Engineer: The target is a lamin tail domain-containing protein: MSLTLHSVTNASTPAAEGVWLRASTAVNAKGYAVIDRTFNGDGTPSNEFRHIYLFPDVVIGKDEWIRLVTGTGTYQKAKPDKNGQVVHLFYWGSGTCVWNDKGGDTAALIQYTTVNTKPVPTEPK

The starting binder is: GLSPLERYNPFYMEDEGKVFLFLFDQETLEAYVYKFDTEEEMKEFLRKEYGFTDEDLKRLKKQ

Computed backbone of the complex, before any changes:
Amino acid sequence: MSLTLHSVTNASTPAAEGVWLRASTAVNAKGYAVIDRTFNGDGTPSNEFRHIYLFPDVVIGKDEWIRLVTGTGTYQKAKPDKNGQVVHLFYWGSGTCVWNDKGGDTAALIQYTTVNTKPVPTEPK
Amino acid sequence: GLSPLERYNPFYMEDEGKVFLFLFDQETLEAYVYKFDTEEEMKEFLRKEYGFTDEDLKRLKKQ
């Protein structure tokens, strides 16, 4: 398993909210996504996917970290001082928090392949 | 301003016999992970490089 969801930072602002991922071996982040997995009141999975973040084409080296920030910003690779680890900083670009701290949310890391796409036609009139 | 705890929202954990410190700077929107051999080494780093007080270190979250 090359990329894993390590921890979730729940916070009251999108800038402070986010998730940490770790690469155990070198991997391209493209083809991975973080989603919020919602559940109904009875504990069954909901078919509603409210939020998804699709990682771009960026190689993540072995033992490097990802911080996915809910808020806005521009991708950067942090170059730390002594003792520092490499961190790839991605931004969801949301104006509101994604993670619900009232229960019912689970952060999930998924891997995907796009089979095909079709443009959505413009609505008539 | 913000206290160091409010600015960096820090937490740490033990993994693979090491200590990992996670910081997210809410003013610059930069993220840092630091690796140490011991908790005391990490705390001294926070004192020296980030200006944490003993009160700040007592409130530091461990996950």

Analyst: All structures and binding changes here are computed predictions, not observations.

Engineer: Would you expect Leu23Ala to help this binder engage the target?

Analyst: No, predicted engagement seems unaffected. The starting binder has no reliable pose to compare with, and Ala23, on its second strand, only grazes target Trp20. Leucine stays.

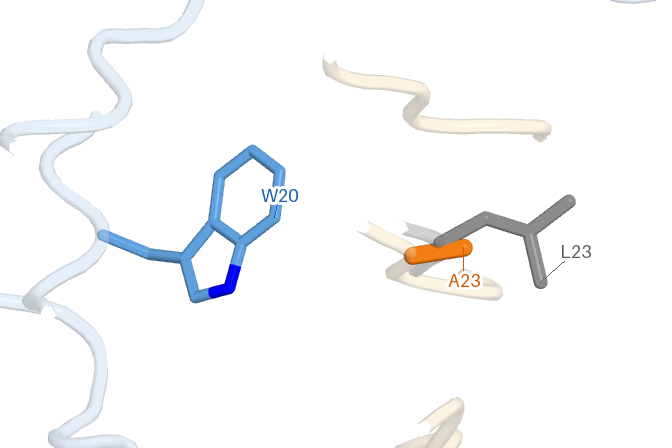
Leu23Ala near target Trp20, with the old side chain gray, the new one orange and target residues blue. These views use one predicted model apiece and draw its polar contacts as dashes; the text follows the consensus of the predictions, so the two can differ.

Engineer: Asn9Ser with Phe20Tyr: keep or toss, binding-wise?

Analyst: Either; predicted binding is about the same, so neither carries forward. Loop residue Ser9 finds no steady partner. Tyr20, on the second strand, rests against target Arg22 and Trp65 without evident benefit.

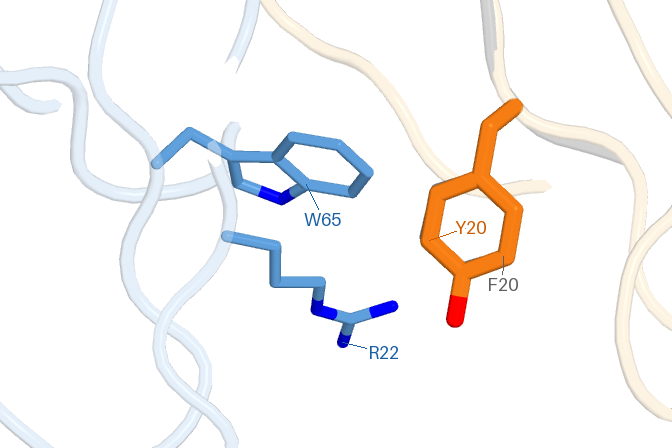
Phe20Tyr with target Arg22 and Trp65.

Engineer: Does Phe36Gln weaken binding?

Analyst: No, modelled binding looks unaffected. The polar glutamine on the third strand just brushes target Asn83, and the starting design stays.

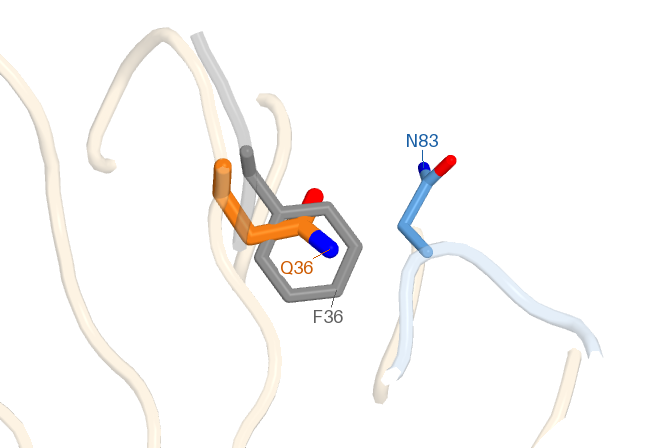
Phe36Gln with target Asn83.

Engineer: Would Leu23Trp with Val33Ser make the binder better?

Analyst: Probably not; it is predicted to be worse, and both are dropped. The second strand gains bulk while the third loses a hydrophobic, strand-favoring valine. Neither design docks convincingly, so contacts cannot explain the difference.

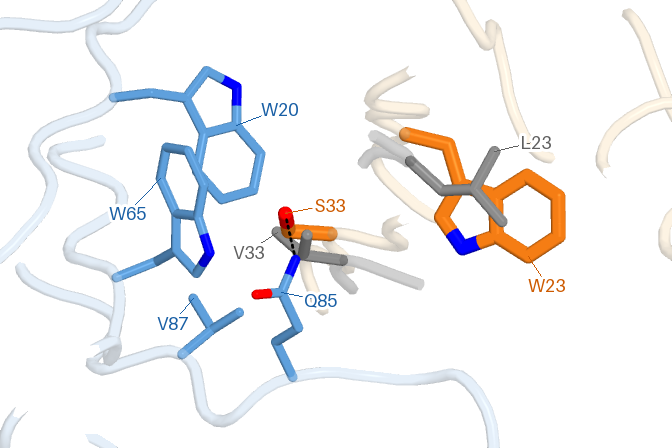
Val33Ser and Leu23Trp with target Trp20, Trp65, Gln85 and Val87.

Engineer: Would you expect Met13Asp with Gln26Ile to help engagement?

Analyst: Yes, it should help greatly, and this becomes the best design so far. A defined pose emerges: Asp13, on the first strand, hydrogen-bonds to target His6, and loop residue Ile26 sits against target Ala16. A carboxylate suits histidine and a hydrophobic side chain suits alanine, but neither substitution can be credited alone.

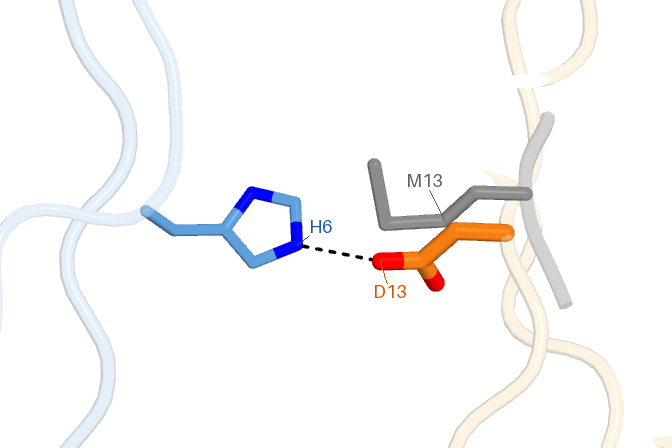
Met13Asp with target His6.

Engineer: Asp13Asn with Ala31Met: keep or toss?

Analyst: Toss; predicted binding worsens. Asn13 still hydrogen-bonds to target His6. On the third strand, Met31 keeps alanine's contacts with target Trp20 and Arg67 and reaches Val69 and Leu89. However, binder Phe24 leaves target Arg67 and Val69 for Ala16, which binder Ile26 no longer touches. Methionine may be crowding its neighbors.

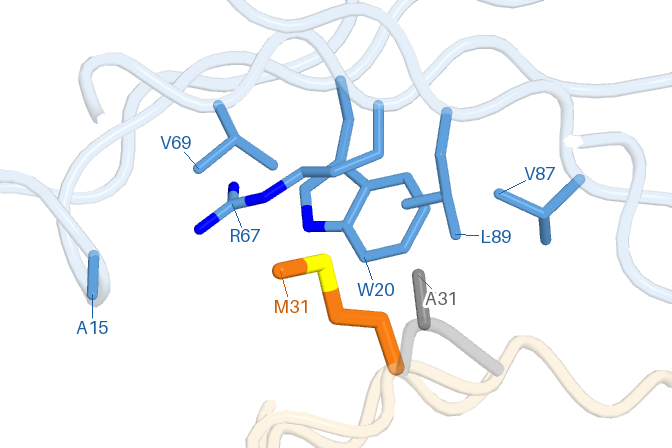
Ala31Met with target Trp20, Arg67, Val69 and Leu89.

Engineer: Does Glu6Ala with Lys35Glu weaken binding?

Analyst: Yes, it is predicted to, so both are dropped. Position 6, in the first helix, has no steady contact either way. On the third strand, Glu35 keeps the backbone pairing with target Asn83, loses another hydrogen bond to it, and trades packing against target Gln85 for a hydrogen bond. Binder Leu29 and Phe36 lose their contacts with target Tyr91 and Asn83, respectively.

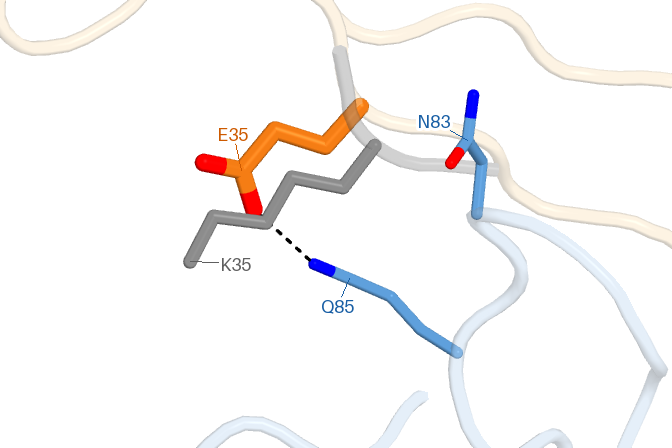
Lys35Glu with target Asn83 and Gln85.

Engineer: Would Lys35Leu make the binder better?

Analyst: Probably not; the prediction looks unchanged, so lysine stays. Leu35 retains only the backbone pairing with target Asn83, suggesting the positive charge is dispensable. Binder Leu29 and Phe36 lose the same contacts as in the previous design, so those losses alone hardly explain that setback.

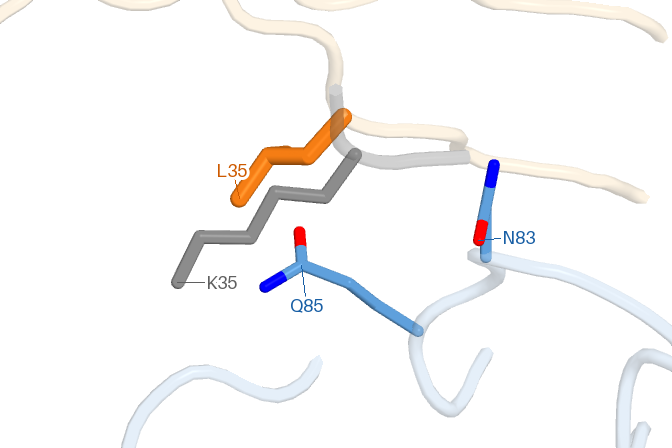
Lys35Leu with target Asn83 and Gln85.

Engineer: Would you expect Phe24Glu with Val33His to help?

Analyst: No, it should hinder engagement severely, and both are discarded. Binder Phe24 lies against target Arg67 and Val69, while Val33 nestles among target Trp20, Trp65, Gln85 and Val87 and pairs with Gln85's backbone. With the substitutions, no dependable pose remains. Polar side chains may fit this largely hydrophobic surface poorly, though the two effects cannot be separated.

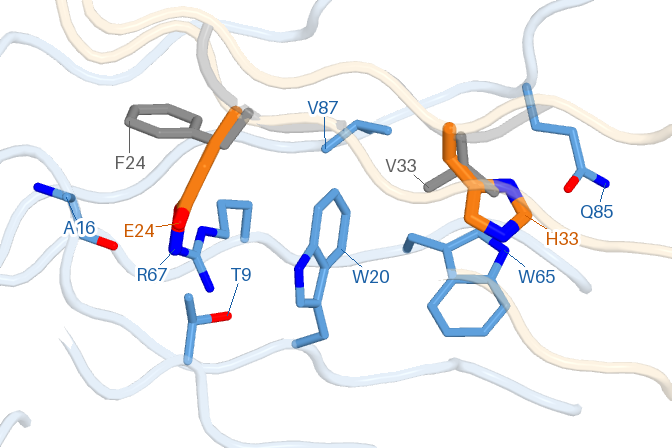
Val33His and Phe24Glu with target Trp20, Trp65, Arg67, Gln85 and Val87.

Engineer: Phe24Asn: keep or toss?

Analyst: Keep; predicted binding improves greatly, making this the best design so far. This second-strand position exchanges ring packing against target Arg67 and Val69 for hydrogen bonds to Trp20 and Arg67. Both offer NH donors, which a small amide probably suits better. Binder Leu29 also gains contact with target Ala15, while binder Phe11 leaves target Ser7.

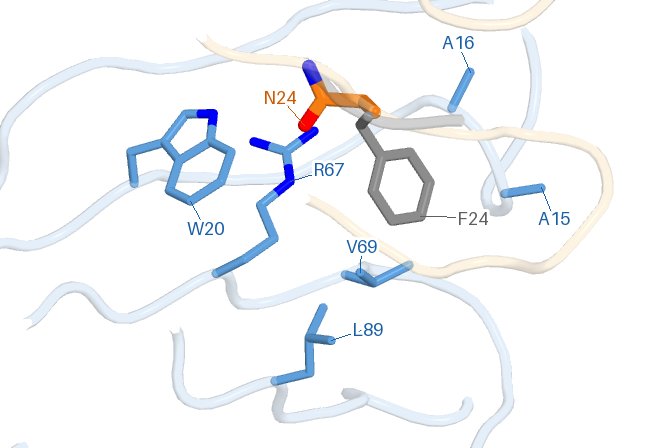
Phe24Asn with target Trp20, Arg67 and Val69.

Engineer: Does Ala31Leu with Phe36Pro weaken binding?

Analyst: Yes, predicted binding falls sharply, so neither stays. Ala31 touches target Trp20 and Arg67, and Phe36 touches target Asn83, but the variant cannot be placed reliably. Leucine may overfill its space, or proline, lacking a backbone NH, may distort the strand.

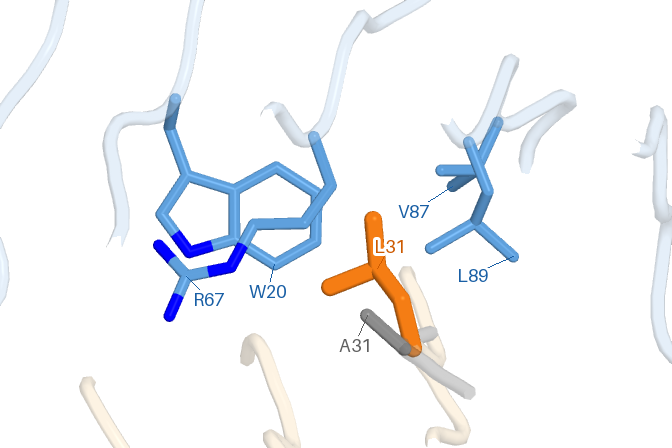
Ala31Leu laid onto the earlier design's pose, with target Trp20, Arg67, Val87 and Leu89.

Engineer: Would Leu29Gln make the binder better?

Analyst: Probably, yes; the predicted gain makes it the best design so far. On the third strand, leucine touches target Ala15 and its backbone bonds to Tyr91. Glutamine instead hydrogen-bonds to target Thr72's backbone, while its own backbone bonds to target Gln76. Its amide plausibly suits that loop's polar backbone. Binder Asn24 and Ala31 let go of target Trp20 and gain packing against Arg67 and Leu89, respectively.

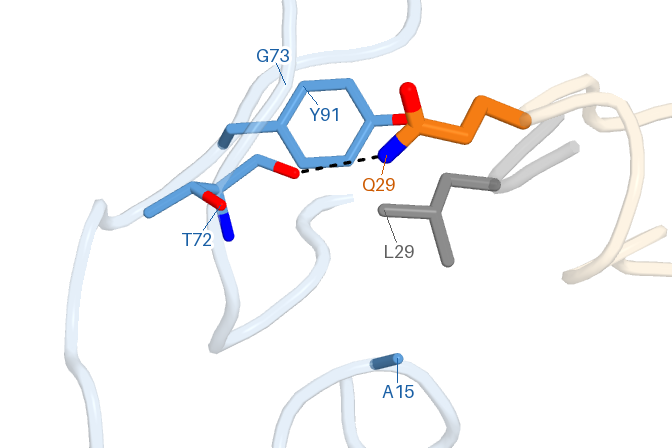
Leu29Gln with target Ala15, Thr72, Gly73 and Tyr91.

Engineer: Would you expect Asp13Leu with Lys35Glu to help?

Analyst: No, it should hinder engagement badly, so both go. Leu13 touches target His6 but loses the hydrogen bond. Glu35 bonds to target Gln85 but loses its backbone bonds with Asn83. Binder Phe36 also leaves Asn83, and binder Glu49 loses its salt bridge to target Lys82. Either substitution could be responsible.

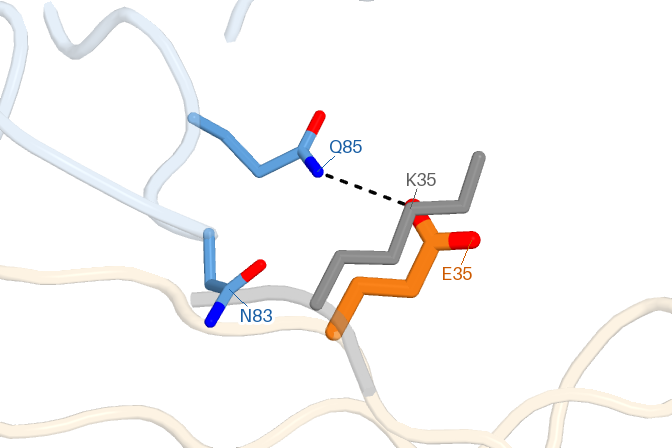
Lys35Glu beside target Asn83 and Gln85.

Engineer: Phe36Val: keep or toss?

Analyst: Toss; modelled binding is far worse. Valine still touches target Asn83, but a hydrogen bond from binder Lys35 to that residue disappears, as does the salt bridge between binder Glu49 and target Lys82. The ring may brace this region. Glutamine's apparent harmlessness here says little, since it was compared with a design lacking a settled pose.

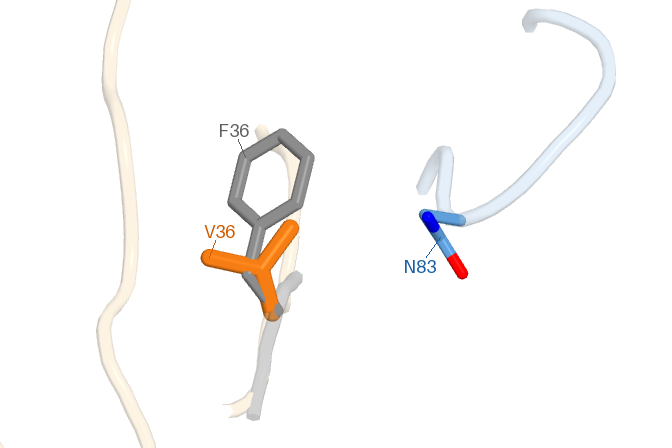
Phe36Val with target Asn83.

Engineer: Does Leu23Ile with Gln29Trp weaken binding?

Analyst: Yes, a large loss is predicted, and neither is kept. Position 23 still only skims target Trp20. Trp29 covers target Ala15, Gly71 and Thr72 and bonds through its backbone to Tyr91, but gives up the hydrogen bonds to Thr72 and Gln76. Packing around binder Asn24 and Ala31 also rearranges. The added bulk seems a poor replacement for those bonds, though isoleucine may contribute.

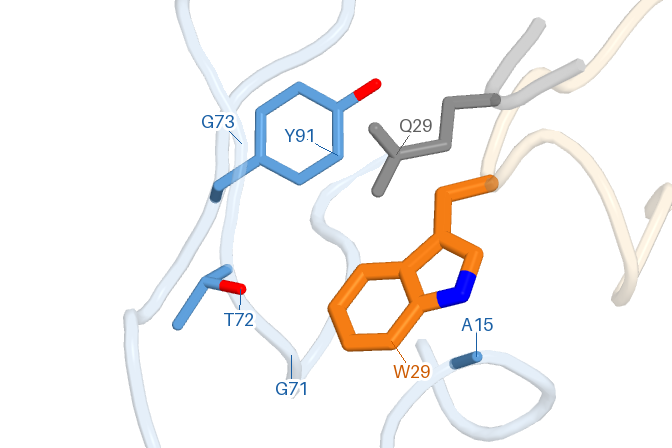
Gln29Trp with target Ala15, Gly71, Thr72 and Tyr91.

Engineer: Would Tyr34Val make the binder better?

Analyst: Probably not; the prediction is worse, so tyrosine stays. From the third strand it spans target Pro80, Asn83 and Gly84, whereas valine reaches only Asn83. Neighboring binder residues Tyr32 and Lys35 lose contacts too, suggesting that the broad ring helps seat the strand against this loop.

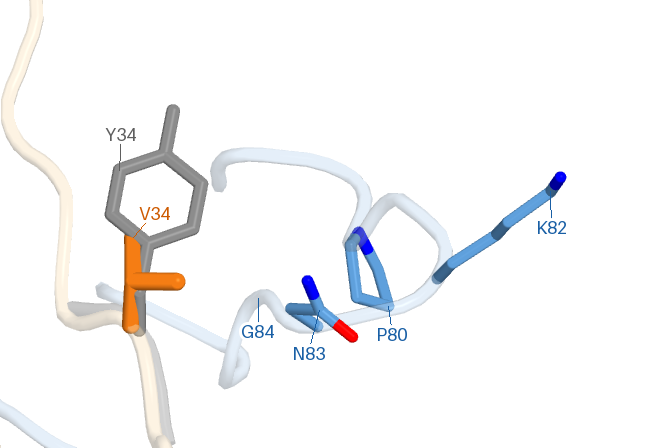
Tyr34Val with target Pro80, Lys82, Asn83 and Gly84.

Engineer: Would you expect Asn24Phe to help?

Analyst: No, it should hinder engagement greatly, so asparagine stays. The restored ring contacts target Arg67, Val69 and Leu89 but forfeits the hydrogen bond to Arg67. Binder Gln29 also switches from target Thr72 and Gln76 to Tyr91. Again, a compact hydrogen-bonding group appears more useful here than hydrophobic coverage.

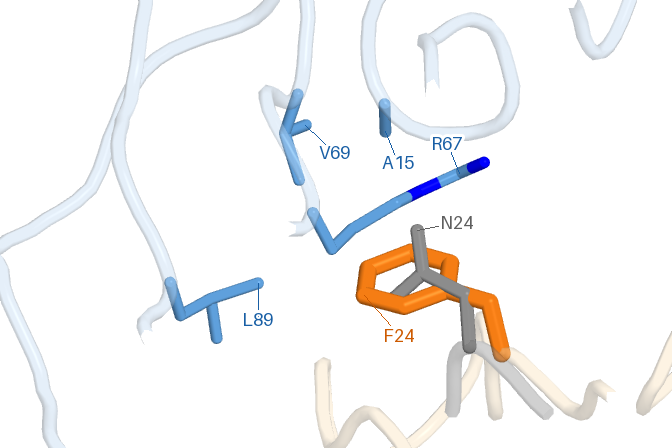
Asn24Phe with target Arg67, Val69 and Leu89.

Engineer: Ala31Trp with Glu49Asp: keep or toss?

Analyst: Toss; predicted binding is far worse. Trp31 adds target Trp20 and Val69 to alanine's contacts, but the pose shifts, separating binder Asn24 from target Arg67 and binder Ile26 from target Ala16. On the second helix, Asp49 loses the salt bridge to target Lys82. Crowding and shorter reach could both matter.

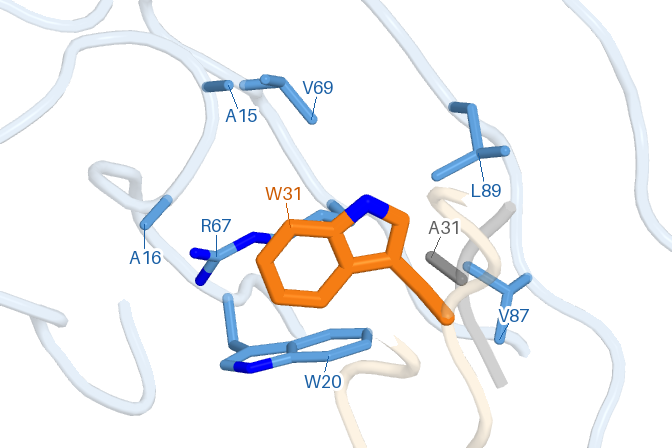
Ala31Trp with target Trp20, Arg67, Val69 and Leu89.

Engineer: Which design is best overall?

Analyst: The one carrying Met13Asp, Phe24Asn, Gln26Ile and Leu29Gln. It has a confidently modelled interface and is predicted to bind far better than the start: GLSPLERYNPFYDEDEGKVFLFLNDIETQEAYVYKFDTEEEMKEFLRKEYGFTDEDLKRLKKQ

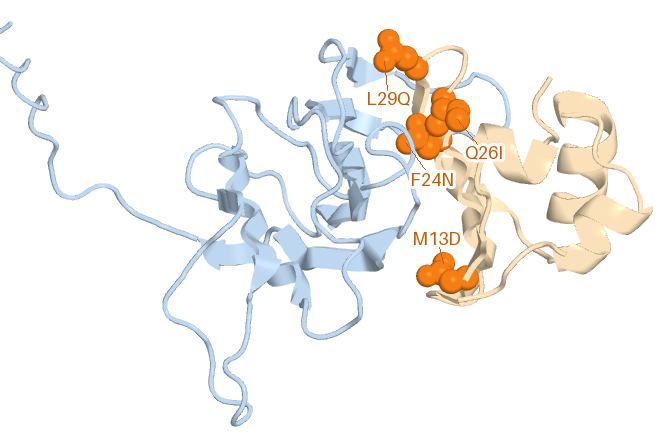
The final complex, with the target pale blue, the binder pale orange and side chains differing from the start as orange spheres.

Engineer: What does this target want from a binder?

Analyst: The predictions favor a third strand that pairs with the backbone of target Gln85 and Asn83 through binder positions 33 and 35, the latter accepting lysine or leucine. Hydrophobic binder residues Val33, Phe11, Phe20 and Phe22 cover the target's Trp20 and Trp65 patch. Aromatic rings at binder positions 34 and 36 meet the loop around target Asn83, and binder Glu49 reaches target Lys82.

The clearest individual gains come from amides: binder Asn24 facing target Arg67, and binder Gln29 facing target Thr72. Binder Asp13 and Ile26, meeting target His6 and Ala16, are favored as a pair.

The predictions argue against phenylalanine at binder position 24 and valine at 34 or 36. More tentatively, because these substitutions come only in pairs, they discourage enlarging Ala31, making position 33 polar, replacing Asp13, or placing tryptophan at 29, glutamate at 35 or proline at 36.